The target is a paired amphipathic helix protein from Trifolieae: MKRIYADRPVIDHAYVSEYMHKLKDRFLNAPHVFPSFINIVSSYLHGEKSFDVVIREVGLLFEGNGDDLIDELNNWFSS

The starting antibody Fv, with heavy (HC) and light (LC) chains each numbered sequentially: VH: QVQLQQSGPELVRPGASVKMSCKASGYDITLYTMHWVKQRPGQALEWIGMILELLHYTTLNQKFRGKATLNVDKSSNTAYMQLSSLTSEDSAVYYCARLGKRSGYWGQGTTLTVSS VL: DIQMTQSPASLSASVGETVTITCRASENIGNSLTWYQQKQGKSPQLLVYNANNLEEGVPSRFSGSGSGTQFSLKINSLQPEDFGGYFCQHNDGNSTTFGGGTKLEVK

All structures and outcomes here are computed predictions, untested by experiment.

## Design 1: CDR-H2

What does HC p.Leu52Phe + HC p.His56Asp do to the starting design?

Result: It underperforms badly in silico. Originally, HC Leu52 rests against target Leu45, while HC His56 touches target His13 and Val16 and hydrogen-bonds to Ser17. The variant has no reliable placement, so its contacts cannot show which replacement is responsible.

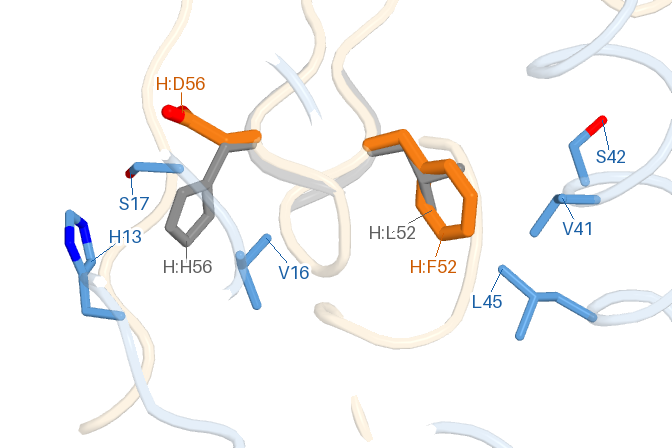
HC p.Leu52Phe + HC p.His56Asp overlaid on the earlier pose near target His13, Ser17 and Leu45, with old side chains gray, new ones orange and target residues blue. Here and below, any dashes link polar atoms that lie close in one sampled model; the text follows the consensus of the predictions, so the two can differ.

## Design 2: CDR-H2 and L3

How does HC p.Leu54Gly + HC p.Tyr57Phe + LC p.Gly93Lys fare?

Result: It falls far below the start in silico and cannot be placed with confidence. HC Leu54 normally covers target Leu45 and Phe77, HC Tyr57 meets target Phe34 and Ile38, and the LC Gly93 backbone bonds to target Ser42. Removing the leucine side chain may leave that hydrophobic surface uncovered, though its effect is not isolated.

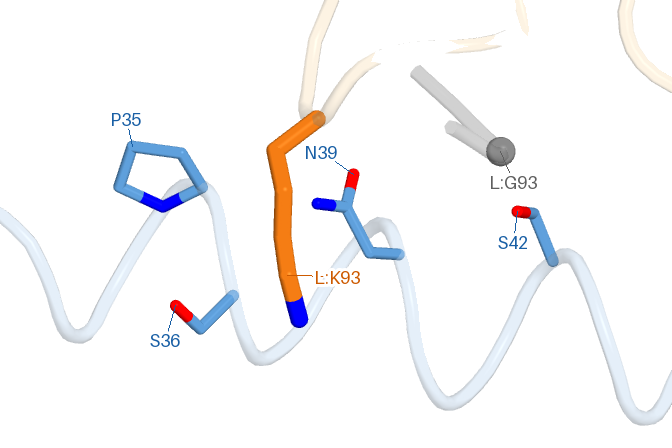
LC p.Gly93Lys overlaid on the earlier pose near target Pro35, Asn39 and Ser42.

## Design 3: CDR-H3 and L3

What follows from HC p.Arg98Leu + HC p.Gly100Ser + LC p.Asp92Glu?

Result: The design roughly ties with the start in silico and is not kept. The old residues only graze the target. Now HC Leu98 and Ser100 lie against target His46, the serine hydrogen-bonds to target Glu48, and the LC Glu92 backbone bonds to target Asn39. Extra contacts need not improve a design.

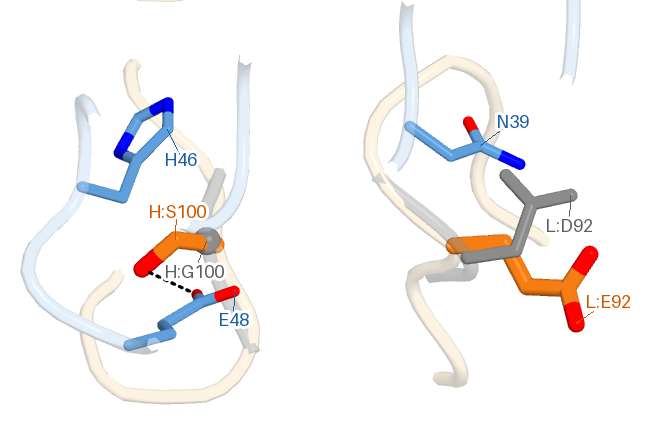
HC p.Gly100Ser + LC p.Asp92Glu with target Asn39, His46 and Glu48.

## Design 4: CDR-H1, H2 and H3

Does HC p.Tyr32Gln + HC p.Leu52Phe + HC p.Leu99His help or hurt?

Result: In silico, it greatly underperforms the start. HC Tyr32 originally leans on target His46, which HC Leu99 also brushes, but the variant's pose is uncertain. As in design 1, phenylalanine may be too bulky beside target Leu45, although losing the tyrosine ring could matter as much.

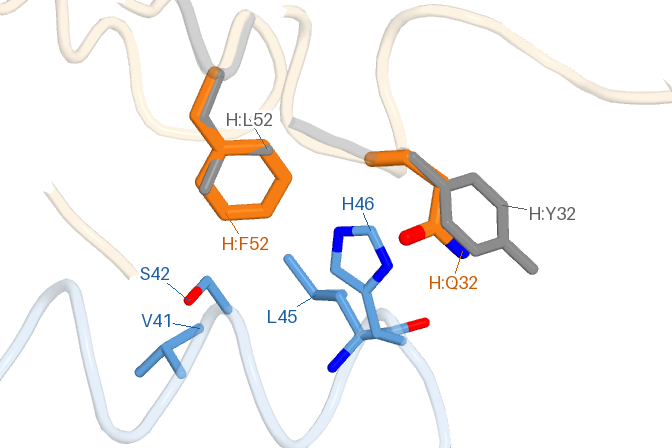
HC p.Tyr32Gln + HC p.Leu52Phe overlaid on the earlier pose near target Leu45 and His46.

## Design 5: CDR-H1 and H3

What happens with HC p.Tyr32Asp + HC p.Leu99Pro + HC p.Lys101Ala?

Result: It underperforms the start by a wide margin in silico, with no dependable pose. The replacements remove the ring beside target His46 and the lysine side chain beside target Glu48. Proline could also distort CDR-H3 by restricting its backbone.

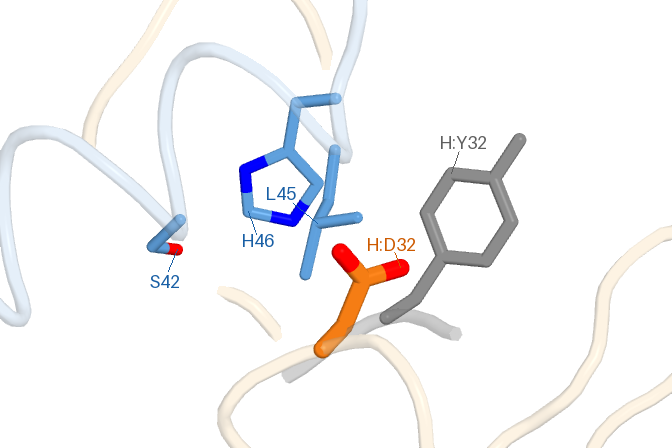
HC p.Tyr32Asp with target Ser42, Leu45 and His46.

## Design 6: CDR-H1

How does the acidic pair HC p.Leu31Asp + HC p.Tyr32Glu compare?

Result: The start far outperforms it in silico. HC Leu31 originally skims target Leu45, next to the HC Tyr32 contact with target His46. No trustworthy pose emerges for the variant, perhaps because carboxylates are costly to bury against this partly hydrophobic surface.

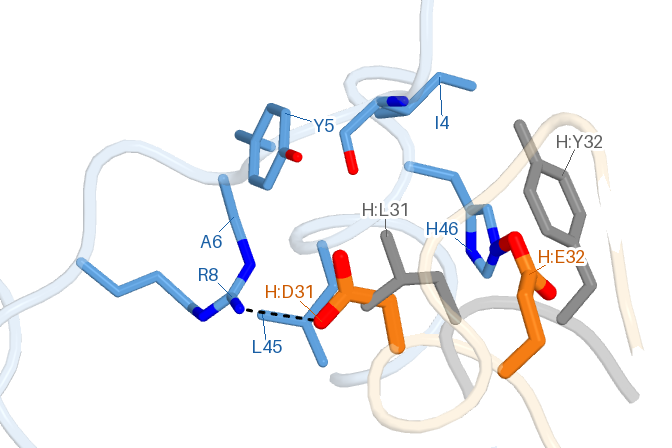
HC p.Leu31Asp + HC p.Tyr32Glu with target Tyr5, Arg8, Leu45 and His46.

## Design 7: CDR-H2, H3 and L3

What is the effect of HC p.Leu55Ile + HC p.Leu99Thr + LC p.Gly93Phe?

Result: This design heavily underperforms the start in silico. HC Leu55 nestles among target Met20, Val41 and Trp76, whereas isoleucine reaches Val16 and Met20. HC Leu54 also loses target Phe77, and HC Thr99 remains peripheral. LC Phe93 gains contact with target Ser42, Ser43 and His46, but the hydrophobic losses may outweigh this. Isoleucine branches nearer the backbone and may not fill leucine's place.

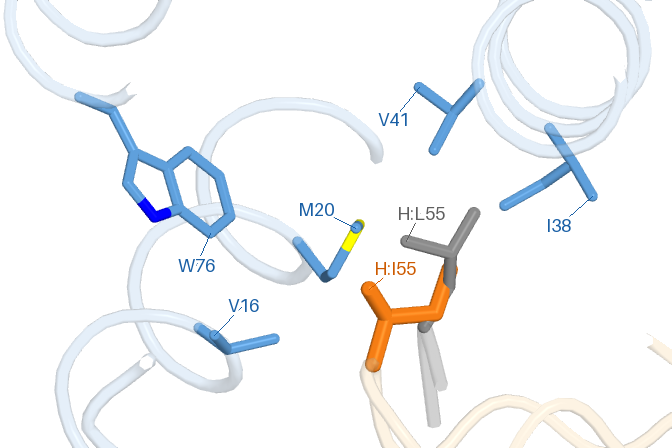
HC p.Leu55Ile with target Val16, Met20, Val41 and Trp76.

## Design 8: CDR-H2 and H3

Where does HC p.Tyr57Ile + HC p.Lys101Arg lead?

Result: It lands far behind the start in silico, in a different pose. HC residue 57 leaves target Phe34 and Ile38 for Ser42, Leu45 and His46, while HC residue 101 moves from target Glu48 to Phe51, Phe77 and Ser78. Preserving hydrophobic character and charge does not preserve the modelled arrangement.

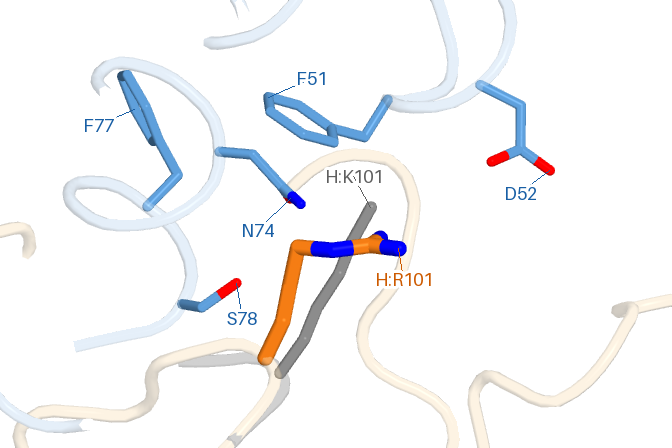
HC p.Lys101Arg near target Phe51, Phe77 and Ser78, with the old binder overlaid on the new pose.

## Design 9: CDR-H3 and L3

What do the hydroxyl groups of HC p.Lys101Thr + LC p.Gly93Ser bring?

Result: The design underperforms the start in silico. HC Thr101 keeps the backbone bond to target Glu48 and adds a side-chain bond, while the backbone at LC position 93 switches from target Ser42 to Asn39. Losing a positive charge near the glutamate may matter, but the contacts do not clearly explain the decline.

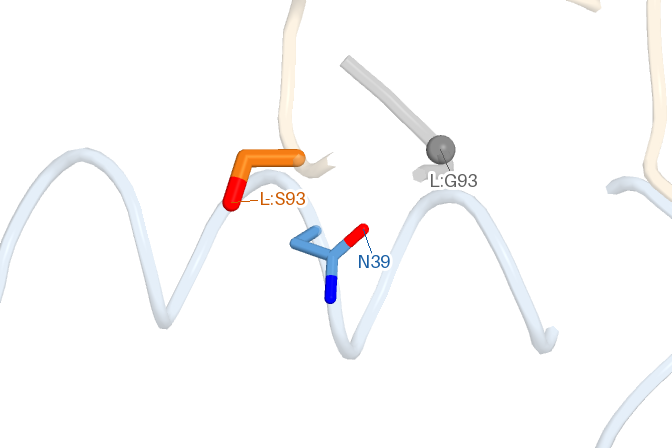
LC p.Gly93Ser near target Asn39, with the old binder overlaid on the new pose.

## Design 10: CDR-H1, H2 and L3

How does HC p.Thr33Ser + HC p.His56Asp + LC p.Gly93Tyr fare?

Result: It outperforms the start in silico and becomes the best design so far. Where glycine offers only a backbone bond, LC Tyr93 lies across target Asn39, Ser42, Ser43 and His46 and hydrogen-bonds to Glu48, a bond the phenylalanine side chain of design 7 cannot make. HC Ser33 retains threonine's bonds to target His46, and HC Asp56 keeps target His13 from histidine's broader footprint.

Elsewhere, HC Leu55 reaches target Leu45, HC Lys101 bonds to target Asn39, and LC Asn94 bonds to the target Pro35 backbone. The tyrosine is a plausible contributor, but the replacements are not tested separately.

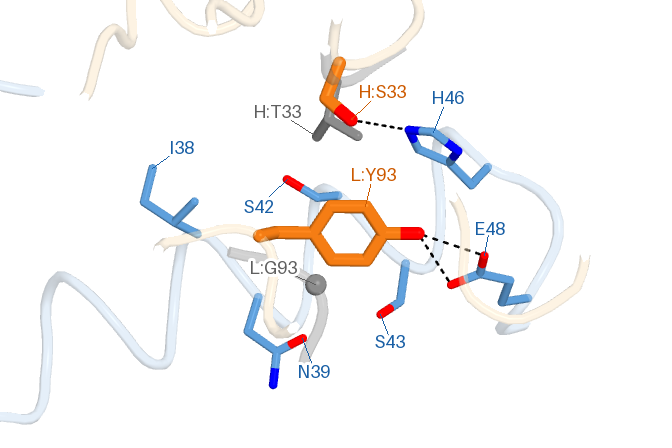
HC p.Thr33Ser + LC p.Gly93Tyr with target Asn39, Ser42, Ser43, His46 and Glu48.

## Design 11: CDR-H3 and L3

What happens when HC p.Arg102Ser + LC p.Asp92Ser is added to design 10?

Result: It markedly underperforms that design in silico. HC Ser102 still hydrogen-bonds to target Glu48 but lacks arginine's packing and charge, and the LC Ser92 backbone gains a bond to target Asn39. Meanwhile, HC Ser33 loses its side-chain bond to target His46, and HC Lys101 its bonds to target Asn39 and Ser43. The new bonds seem a poor trade for that network.

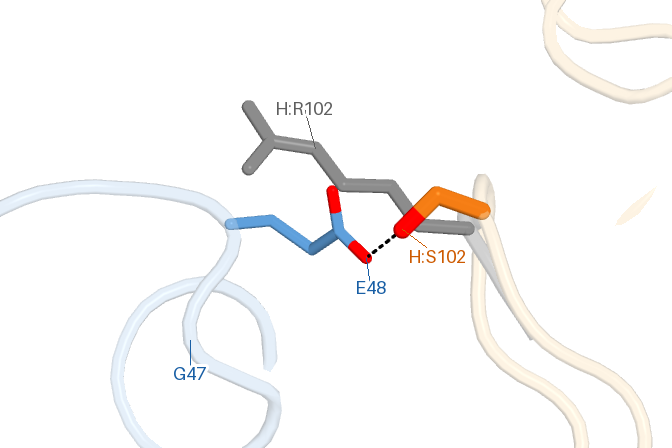
HC p.Arg102Ser with target Gly47 and Glu48.

## Design 12: CDR-H1, H2 and H3

Does HC p.Ser33Tyr + HC p.Tyr57Phe + HC p.Arg102His help or hurt?

Result: Design 10 far outperforms it in silico, and its placement is unresolved. Tyrosine may not fit where HC Ser33 bonds to target His46, and histidine lacks arginine's reach toward target Glu48. HC position 57 also loses its hydroxyl near target Phe34 and Ile38, so the cause remains open.

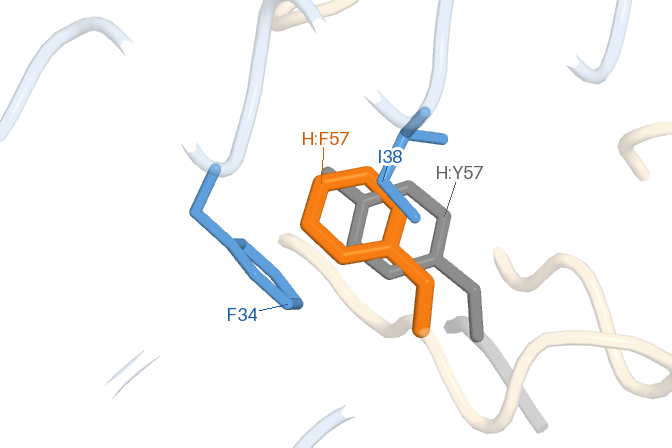
HC p.Tyr57Phe with target Phe34 and Ile38.

## Design 13: CDR-L1 and L3

What follows from LC p.Asn31Ser + LC p.Ser95Gln?

Result: The pair outperforms design 10 in silico and is carried forward. Neither position touches the target consistently, before or after, although HC Leu52 gains contact with target Ser42. An indirect effect on loop shape is possible, but the contacts leave the gain largely unexplained.

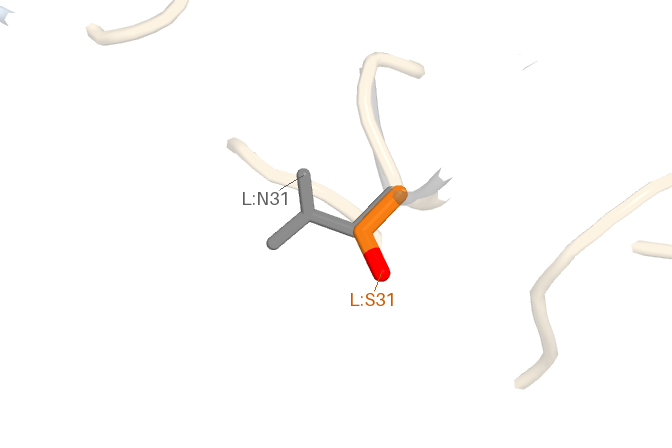
LC p.Asn31Ser, with no target residue near enough to draw.

## Design 14: CDR-H2, H3 and L3

How does HC p.Leu52Phe + HC p.Arg102Lys + LC p.Tyr93Arg compare with the best design so far?

Result: It severely underperforms design 13 in silico and yields no convincing pose. The replacements alter residues that meet target Leu45 and Glu48 and remove the ring spanning target Asn39 to His46. Every design with HC Phe52 lacks a reliable pose, which suggests crowding, though that replacement never appears alone.

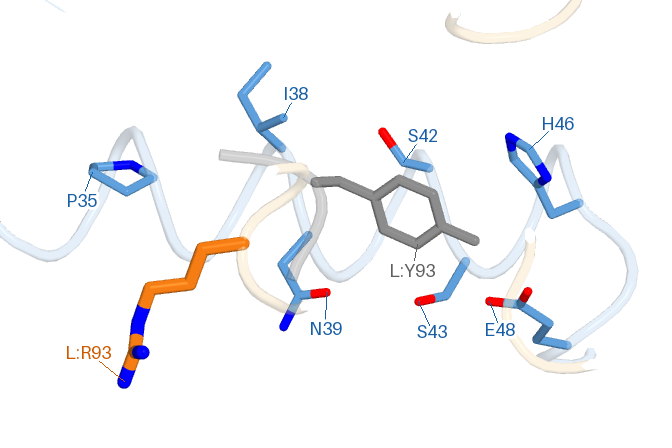
LC p.Tyr93Arg overlaid on the earlier pose near target Asn39, Ser42, His46 and Glu48.

## Design 15: CDR-H2 and L3

What is the effect of HC p.Asp56His + LC p.Asn94Trp?

Result: In silico, it greatly underperforms design 13. There, HC Asp56 hydrogen-bonds to target His13 and Ser17, whereas the restored histidine bonds only to Ser17 and touches His13 and Val16. LC Trp94 still contacts target Pro35 and Ile38 but loses asparagine's bond to the Pro35 backbone. HC Ser33 also loses its bonds to target His46. New contacts between HC Tyr32 and target Leu45 apparently do not compensate.

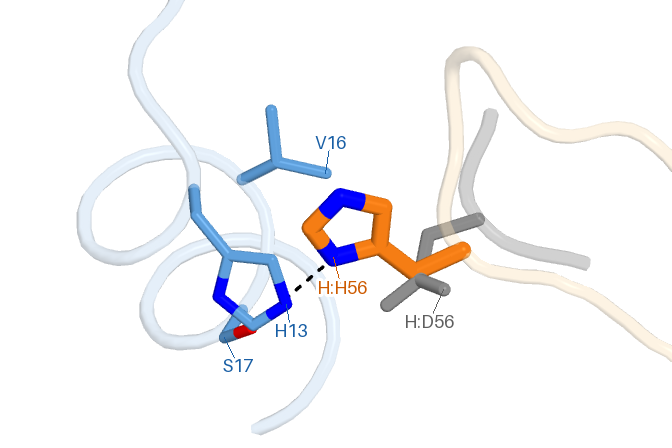
HC p.Asp56His with target His13, Val16 and Ser17.

## What this target wants

Design 13 is the best overall: VH: QVQLQQSGPELVRPGASVKMSCKASGYDITLYSMHWVKQRPGQALEWIGMILELLDYTTLNQKFRGKATLNVDKSSNTAYMQLSSLTSEDSAVYYCARLGKRSGYWGQGTTLTVSS VL: DIQMTQSPASLSASVGETVTITCRASENIGSSLTWYQQKQGKSPQLLVYNANNLEEGVPSRFSGSGSGTQFSLKINSLQPEDFGGYFCQHNDYNQTTFGGGTKLEVK

It carries HC p.Thr33Ser + HC p.His56Asp + LC p.Asn31Ser + LC p.Gly93Tyr + LC p.Ser95Gln and far outperforms the start in silico, with a confidently predicted interface.

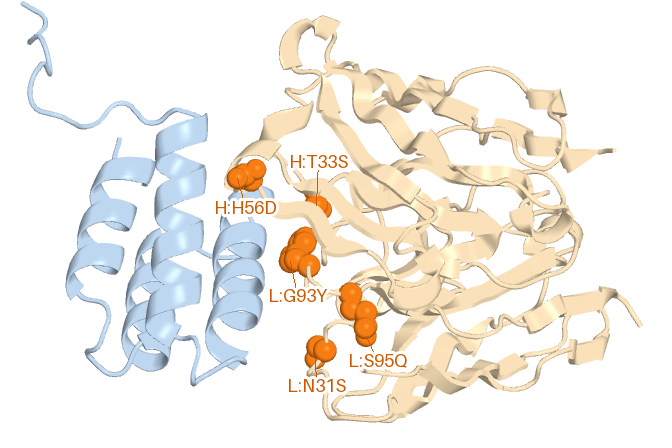
The final complex, with the target pale blue, the binder pale orange and side chains that differ from the start as orange spheres.

The predictions favor a hydrophobic CDR-H2: leucines at HC 52, 54 and 55 over target Met20, Val41, Leu45, Trp76 and Phe77, and HC Tyr57 against target Phe34 and Ile38. Around target His46, they favor a ring at HC 32, a small hydroxyl side chain at HC 33 and tyrosine at LC 93. Long, basic HC Lys101 and Arg102 suit target Glu48, while short hydrogen-bonding side chains, HC Asp56 and LC Asn94, engage target His13, Ser17 and the Pro35 backbone.

They disfavor combinations that put bulky rings at HC 33 or 52 or LC 94, make HC 32 acidic, reshape the CDR-H2 leucines or replace the basic residues at HC 101 and 102. Because every design changes more than one residue, each of these preferences remains an inference.